# An antibody Fv against a Parvarchaeum winged helix-turn-helix domain

The binder covered a lysine-rich helix and the neighbouring strands and loop of an ArnR1-like winged helix-turn-helix domain-containing protein from Parvarchaeum. Nothing was measured: all structures and outcomes came from computational prediction.

Target: MGFADSKKSINKLFLRDKPFLLLRTINESTQPVYATLLSKKIDCSYAYIVKLIKIMNKMDLIDFEVRDRKKIINLTQKGKKIFKILYELEH

Starting Fv: VH: QVQLLESGAVLARPGTSVKISCKASGFTFTKNWFHWVKQRPGQGLEWIGGNLVNNGAAMYDPKFQGRVTITADTSTSTVFMELSSLRSEDTAVYYCARDTADGIDYWGQGTLVTVSS VL: DIQMTQSPSSLSASVGDRVTITCKASQDIYNLLSWYQQKPEKAPKSLIYYANNLADGVPSRFSGSGSGTDYTLTISSLQPEDFATYYCLQEDDNSYTFGGGTKVEIK

A model of the two together, with the target as the first chain:
Amino acid sequence: MGFADSKKSINKLFLRDKPFLLLRTINESTQPVYATLLSKKIDCSYAYIVKLIKIMNKMDLIDFEVRDRKKIINLTQKGKKIFKILYELEH
Amino acid sequence: QVQLLESGAVLARPGTSVKISCKASGFTFTKNWFHWVKQRPGQGLEWIGGNLVNNGAAMYDPKFQGRVTITADTSTSTVFMELSSLRSEDTAVYYCARDTADGIDYWGQGTLVTVSS
Amino acid sequence: DIQMTQSPSSLSASVGDRVTITCKASQDIYNLLSWYQQKPEKAPKSLIYYANNLADGVPSRFSGSGSGTDYTLTISSLQPEDFATYYCLQEDDNSYTFGGGTKVEIK
């Protein structure tokens, strides 16, 4: 899947509310974000969260750092920009 | 047309280090996790660790923590695994593998590392 | 760390037999489990991802099932090319663990 395909995939991805909620949860968190936190905060399965973060990383919406053998999930600059756009459309 | 081409077989002495490579082609190298998997002769598969090639984030099985370093070079689309303080039980085939949203989908052909005194 | 117990370690079967292989996790792994086939002196090949999704190009006689801690690979009608060793792999967000493998041999 190329970058042009990623732009088309972003449009389709955010037709569903769960991906937006994921970006919002990461953006609003004051604590390190792990996949388990996302699973608890968002009404969807842990497996879906794991798959979604892989997809969003591929689209350059999130990135990872590793601490104590765990992935911490962060928004990229692109992810922050997309979140801001989507948030403004919500209201 | 996805290909993971690993470096050639290595003969090494105990206590030394080995660095093997995995060259990727046929897909966009960045934004992929790559894994290294060990298989001793006649034995099962064992996960060593993996990395995200963009930023060098790496994770290791505790069994290998401290002896293994996994790195990448985006300019050559190559992932590396360096294993230090070699022992006889490190004699194995080492596979690299690509991880995607649908899990591991492609494997290299394997690199035989033989550790002998 | 998650432990994976794969059983049986080996089995003998005839062409046409239904074969089942199981993996049991030490804790819930939320269907983050995949299955691989490996023939002698070859790299592993992907069969199943996320417990029950067939990988591209894999024959429909292969299927995956299970949830929680218990997962199963089924070959509905064993073919000559299916004699191989099979591995499950647990894919947690932070770690990966293989089962011990199941060697499927001709009877």
């Amino acid at each position: 899947m190329g970058f042009a395909d990623s732009k088309k995939s972003i449009n389709k991805l955010f037709l569903r509310d769960k991906p937006f909620l994921l970006l919002r949860t990461i953006n609003e968190s004051t604590q390190p974000v792990y996949a388990t936190l996302l699973s608890k905060k968002i009404d969807c399965s842990y497996a879906y969260i794991v798959k979604l973060i892989k997809i969003m990383n591929k689209m350059d919406l999130i990135d990872f750092e590793v601490r104590d053998r765990k992935k911490i999930i962060n928004l990229t600059q692109k992810g922050k920009k997309i979140f801001k756009i989507l948030y403004e459309l919500e209201h | 047309q996805v290909q993971l081409l690993e470096s050639g077989a290595v003969l090494a002495r105990p206590g030394t280090s080995v660095k093997i490579s995995c060259k990727a082609s046929g897909f966009t190298f960045t934004k992929n996790w790559f894994h290294w998997v060990k298989q001793r002769p006649g034995q099962g598969l064992e996960w060593i660790g993996g990395n995200l090639v963009n930023n060098g984030a790496a994770m290791y099985d505790p069994k290998f923590q401290g002896r293994v370093t996994i790195t990448a070079d985006t300019s050559t689309s190559t992932v590396f695994m360096e294993l230090s303080s070699l022992r006889s039980e490190d004699t194995a085939v080492y596979y690299c593998a690509r991880d995607t949203a649908d899990g591991i989908d492609y494997w290299g052909q394997g690199t035989l590392v033989t550790v002998s005194s | 760390d998650i432990q994976m117990t794969q059983s049986p370690s080996s089995l003998s079967a005839s062409v046409g037999d239904r074969v089942t292989i199981t993996c049991k996790a030490s804790q819930d792994i939320y269907n983050l489990l995949s299955w691989y086939q490996q023939k002698p002196e070859k790299a592993p090949k992907s069969l199943i991802y996320y417990a029950n999704n067939l990988a591209d190009g894999v024959p429909s006689r292969f299927s995956g099932s299970g949830s929680g801690t218990d997962y199963t690979l089924t070959i509905s009608s064993l073919q000559p090319e299916d004699f191989a060793t099979y591995y499950c792999l647990q894919e947690d967000d932070n770690s990966y663990t293989f089962g011990g493998g199941t060697k499927v041999e001709i009877k």

Binder residues are marked HC (heavy chain) or LC (light chain), and unmarked residues are the target's. Numbering is sequential along each chain. Each trial started from the best design so far.

## The light-chain loops

The first trial changed LC tyrosine 50 to arginine and LC aspartate 92 to arginine. The tyrosine had rested against Lys51, and the aspartate had hydrogen-bonded to Tyr46. According to the prediction, the variant bound worse than the starting design. LC Arg50 brought its positive charge close to Lys51, and LC Arg92 only grazed Tyr46. Repulsion and the lost bond were both plausible causes.

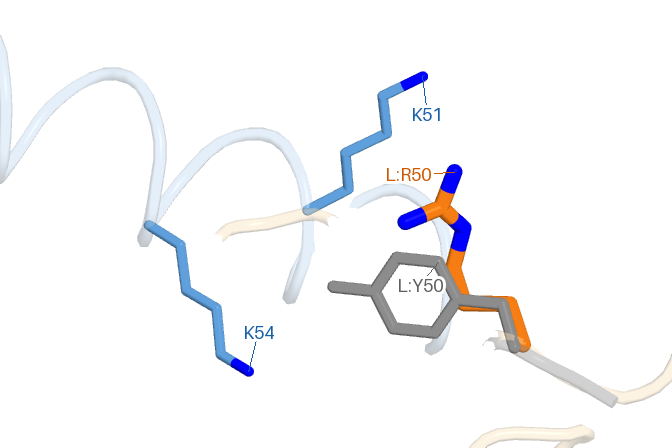
LC tyrosine 50 to arginine near Lys51 and Lys54, with the old side chain gray, the new one orange and the target blue. Each close-up shows one of several predicted models, with close polar atoms joined by dashes; only those that persist from model to model count as bonds in the text.

Next came LC aspartate 93 to alanine, at a residue that had touched Ala35 and held Lys71 by a salt bridge and a backbone hydrogen bond. The computed verdict was a gain, and the replacement was kept. Alanine retained only the backbone bond, while HC Trp33 shifted from Lys71 to Lys54 and Asn57. Perhaps the salt bridge had not repaid the cost of stripping water from the carboxylate.

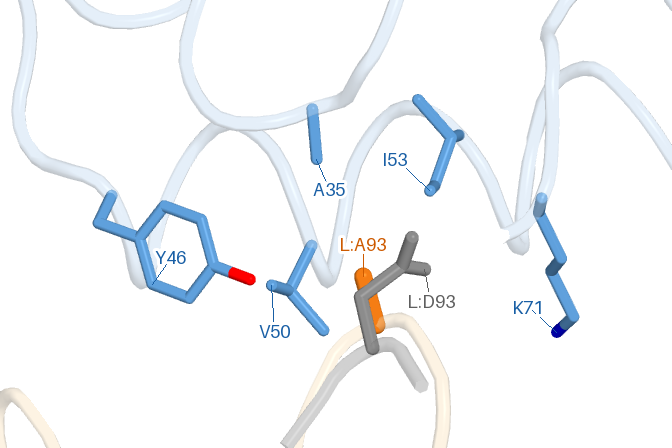
LC aspartate 93 to alanine, with Ala35, Tyr46 and Lys71.

## CDR-H1 and the light-chain contacts

HC threonine 28 to aspartate altered a residue with no steady target contact. With it in place, the binder was predicted to match the best design so far. The aspartate found no partner either, and was not kept.

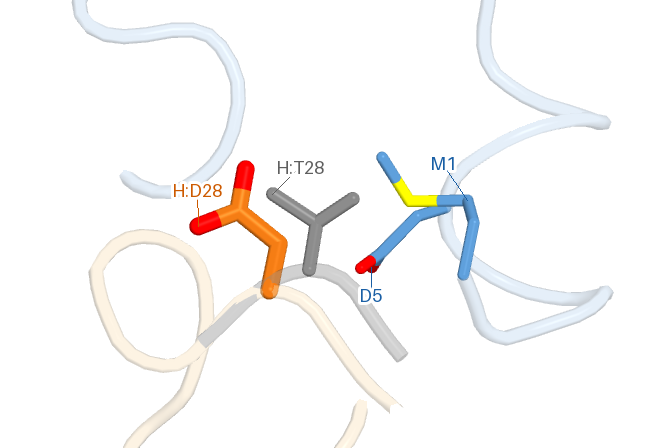
HC threonine 28 to aspartate, with Met1 and Asp5.

HC lysine 31 to arginine was paired with LC tyrosine 30 to histidine. The lysine had by then only brushed Lys58, and the tyrosine lay against Tyr46. Predicted binding improved, and both were carried forward. HC Arg31 lay against Lys58 and Asp60 and hydrogen-bonded to the Lys58 backbone, while LC His30 preserved the Tyr46 contact. Arginine's longer reach and broad hydrogen-bonding head may have suited the helix end, though the trial did not separate the replacements.

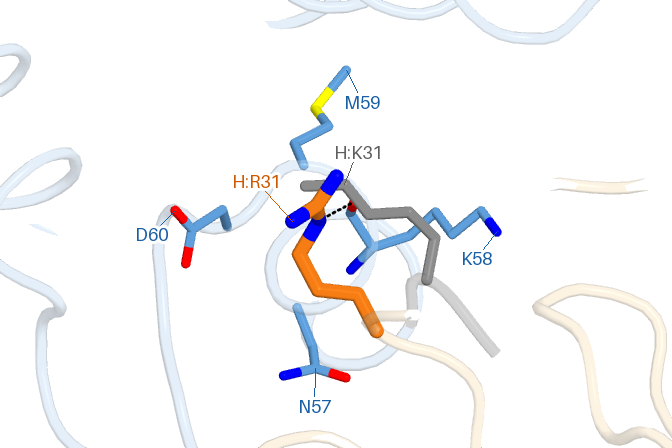
HC lysine 31 to arginine near Lys58 and Asp60, with the old binder laid onto the new pose.

The following trial combined LC tyrosine 50 to valine with LC asparagine 94 to aspartate. The tyrosine had contacted Lys51; the asparagine had leaned on Lys70 and hydrogen-bonded to the Lys71 backbone. Modelled binding was essentially unchanged, and neither was kept. Aspartate, similar in shape to asparagine, made the same contacts. Valine lost touch with the target, but HC Asp102 formed a salt bridge with Lys51, possibly compensating.

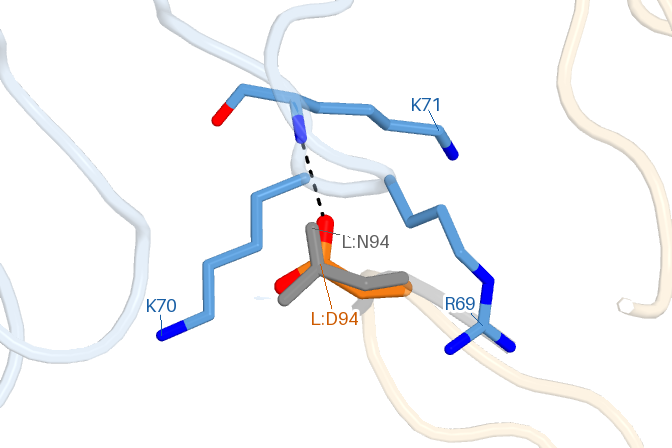
LC asparagine 94 to aspartate beside Arg69, Lys70 and Lys71.

## The helix face and the strands

HC alanine 57 to tyrosine came with HC alanine 101 to glutamine. The former alanine had skimmed Phe64 and Val66, and the latter sat against Ile55. The binder's predicted hold loosened. HC Tyr57 spread across Phe64, Glu65 and Val66, and HC Gln101 reached Lys51 as well as Ile55. HC Arg98 also came near the like-charged Lys58. The larger side chains may have crowded the interface despite touching more of it.

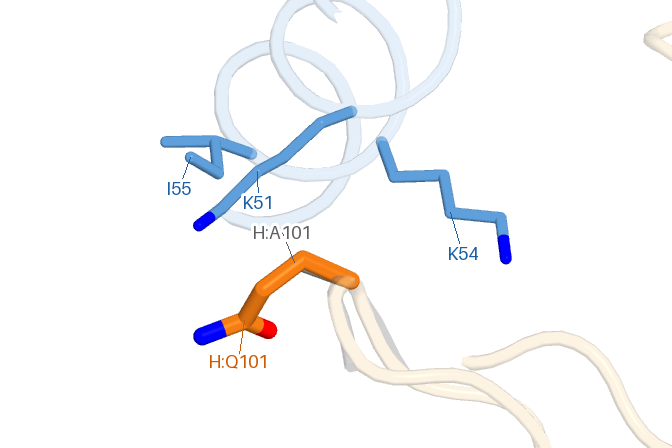
HC alanine 101 to glutamine, with Lys51, Lys54 and Ile55.

LC leucine 32 to phenylalanine changed a residue nestled against Tyr46, Ala47 and Val50. The prediction had this variant binding far worse. No reliable pose emerged, so its contacts could not be read. A rigid ring may not have fitted where leucine had.

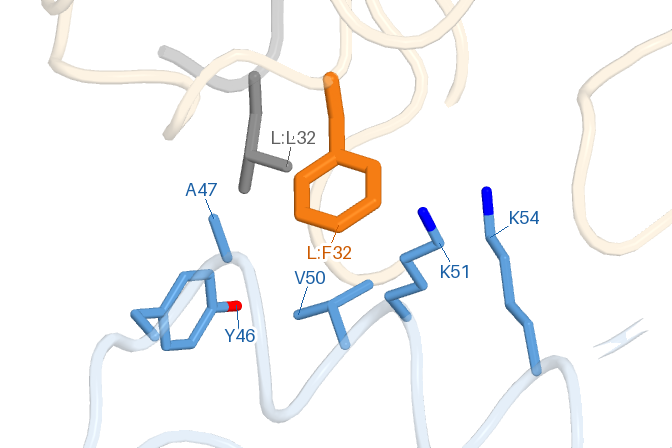
LC leucine 32 to phenylalanine among Tyr46, Ala47, Val50, Lys51 and Lys54.

HC threonine 28 to aspartate was tried again, with the threonine now grazing Lys58. The computed result was neutral. Aspartate also just grazed the lysine, apparently too loosely for its charge to help.

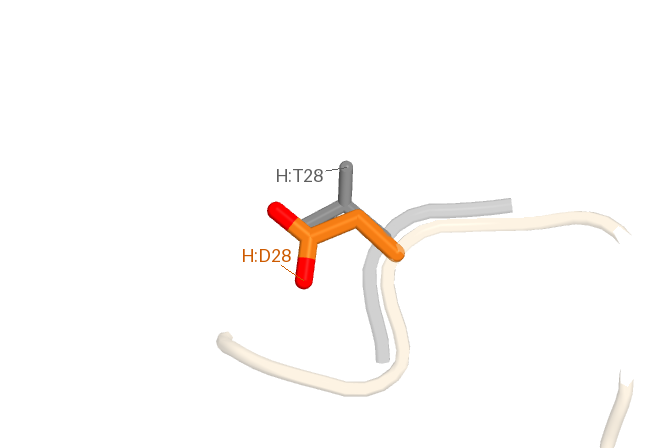
HC threonine 28 to aspartate, with no target residue near enough to draw.

Another trial joined HC alanine 58 to valine and HC methionine 59 to tryptophan. The alanine had scarcely met Val66, whereas the methionine stretched across Val66, Arg69, Lys70 and Lys71. With both in place, the binder fell far short of the best design so far in the prediction. Valine remained marginal, and tryptophan kept only Lys71. A stiff indole probably could not follow the surface as flexible methionine had, although valine may have shared the blame.

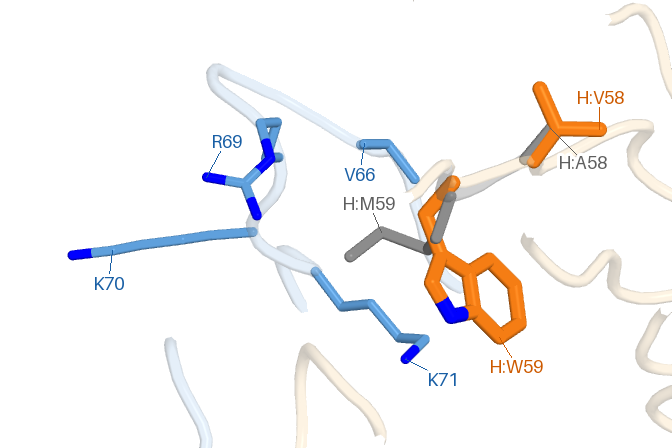
HC methionine 59 to tryptophan and HC alanine 58 to valine, facing Val66, Arg69, Lys70 and Lys71.

HC arginine 31 to lysine was combined with LC asparagine 94 to phenylalanine. The arginine had engaged Lys58 and Asp60, and the asparagine Lys70 and the Lys71 backbone. Predicted binding weakened greatly. HC Lys31 made a salt bridge with Asp60 but let go of Lys58, while LC Phe94 merely rested on Lys71. Each position had given up a hydrogen bond to the target's backbone, and either loss could have mattered.

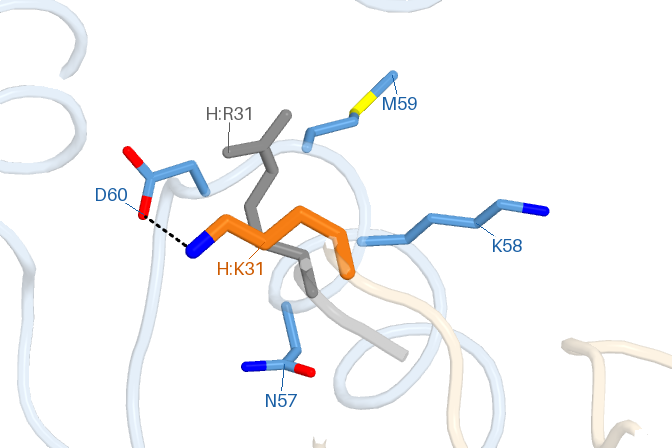
HC arginine 31 to lysine, with Asn57, Lys58, Met59 and Asp60.

## Around Lys54 and the CDR2 and CDR1 contacts

LC tyrosine 96 to glutamate replaced a ring that only lightly touched Lys54. Relative to the best design so far, modelled binding improved, and the glutamate was kept. It made no steady target contact. LC Asp92 settled against Tyr46, but HC Thr100 lost its backbone bond to Lys54, among other shifts. The contacts did not explain the gain; longer-range attraction to this basic surface was one possibility.

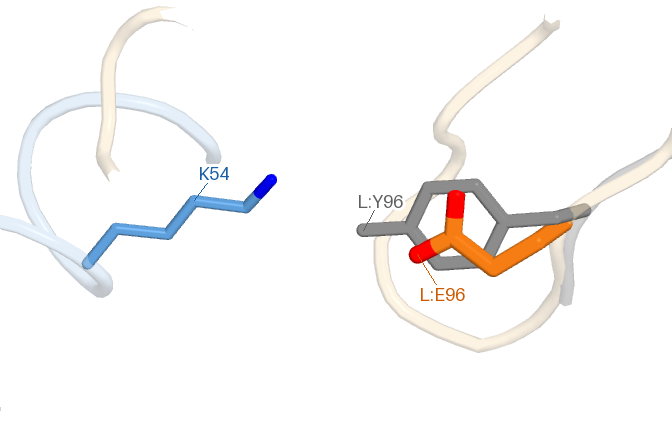
LC tyrosine 96 to glutamate near Lys54.

HC alanine 57 to methionine lengthened a residue that skimmed Phe64, Glu65 and Val66. The predicted grip slackened. Methionine lay against Phe64 and Val66, while HC Trp33 lost its own contact with Phe64. The extra bulk seemed to disturb existing packing.

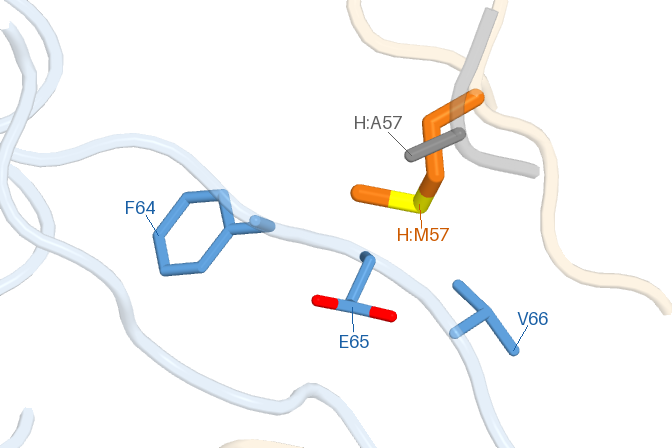
HC alanine 57 to methionine against Phe64, Glu65 and Val66.

HC aspartate 99 to glutamate altered a salt-bridge partner of Lys54. According to the prediction, binding was about the same, so aspartate stayed. Glutamate kept the bridge and added some packing against the lysine, suggesting that either length could deliver the charge.

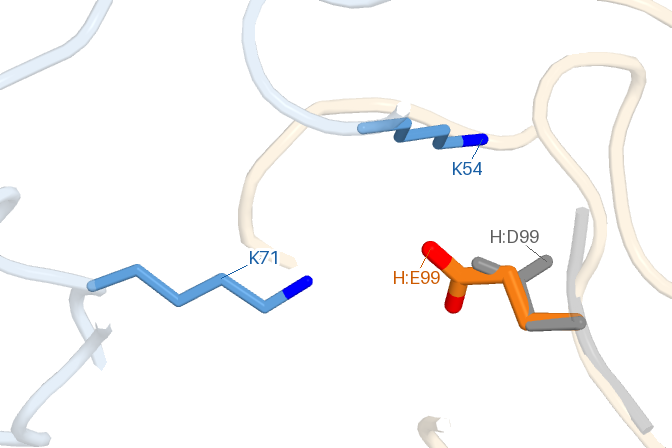
HC aspartate 99 to glutamate, with Lys54 and Lys71.

HC alanine 58 to phenylalanine was tried with LC leucine 32 to isoleucine. The alanine had been at the fringe of Val66, and the leucine against Tyr46, Ala47 and Val50. The computed verdict was a loss. Both new residues had the same contacts as the old, which left the cause unclear. Isoleucine's different branching may have fitted less well, or phenylalanine may have strained CDR-H2.

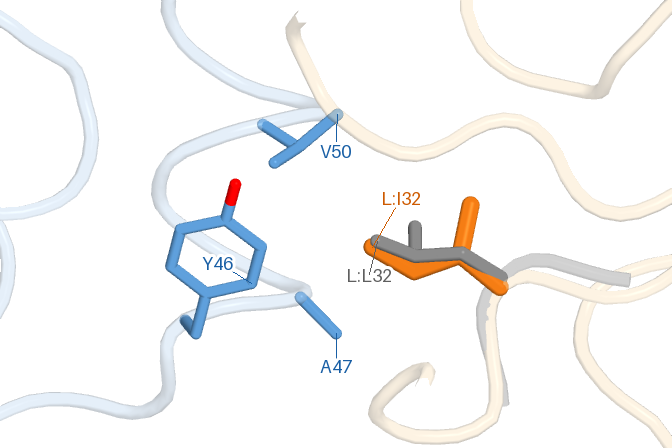
LC leucine 32 to isoleucine against Tyr46, Ala47 and Val50.

HC threonine 28 to aspartate returned, the threonine again lacking a steady contact. The variant was predicted to equal the best design so far. Aspartate only brushed Lys58, as expected of a peripheral position.

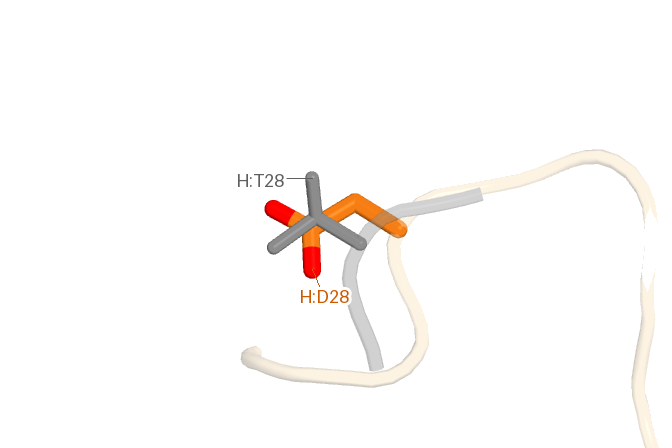
HC threonine 28 to aspartate, with no target residue within drawing range.

HC alanine 57 to tyrosine was then made alone, where the alanine lightly met Phe64, Glu65 and Val66. Predicted binding weakened sharply, and no trustworthy pose was found. Together with the earlier tyrosine and methionine variants, this suggested that a large side chain was poorly accommodated against the strand.

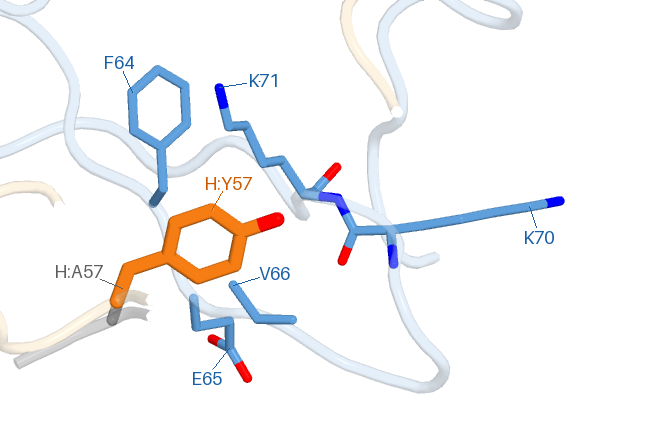
HC alanine 57 to tyrosine near Phe64, Glu65 and Val66, with the variant laid onto the earlier design's pose.

## The interface as a whole

The best design carried LC aspartate 93 to alanine, HC lysine 31 to arginine, LC tyrosine 30 to histidine and LC tyrosine 96 to glutamate. It was predicted to bind far better than the start, with a confidently modelled interface.

Final Fv: VH: QVQLLESGAVLARPGTSVKISCKASGFTFTRNWFHWVKQRPGQGLEWIGGNLVNNGAAMYDPKFQGRVTITADTSTSTVFMELSSLRSEDTAVYYCARDTADGIDYWGQGTLVTVSS VL: DIQMTQSPSSLSASVGDRVTITCKASQDIHNLLSWYQQKPEKAPKSLIYYANNLADGVPSRFSGSGSGTDYTLTISSLQPEDFATYYCLQEDANSETFGGGTKVEIK

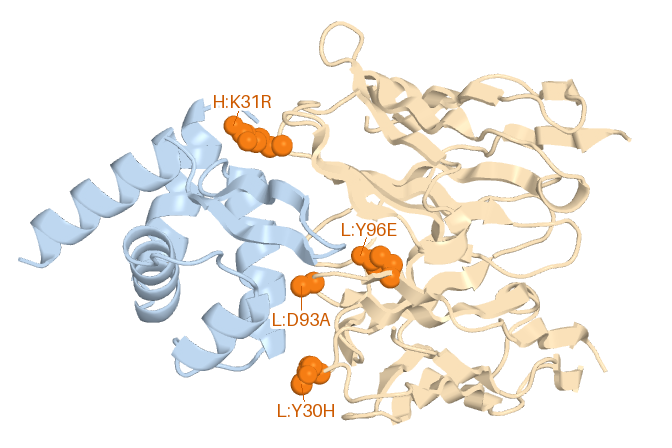
The final complex, with the target pale blue, the binder pale orange and the changed side chains as orange spheres.

Along the helix, the predictions favored leucine at LC 32 against Tyr46, Ala47 and Val50, with LC His30 and LC Asp92 also engaging Tyr46. Lys54 was held by carboxylates from LC Glu91 and HC 99, where aspartate and glutamate served equally. Arginine at HC 31 featured in the better designs, covering Lys58 and Asp60.

Along the strands and loop, they favored flexible methionine at HC 59 and a small hydrogen-bonding side chain at LC 94, with HC Trp33 against Phe64 and Lys71. Alanine was preferred at HC 57 and LC 93, and glutamate over tyrosine at LC 96, while aspartate at HC 28 made no difference.

The clearest things to avoid were bulk at HC 57 and phenylalanine at LC 32. On the less certain evidence of paired replacements, the predictions also disfavored arginines at LC 50 and LC 92, larger residues at HC 58 and HC 101, and aromatic rings at HC 59 and LC 94.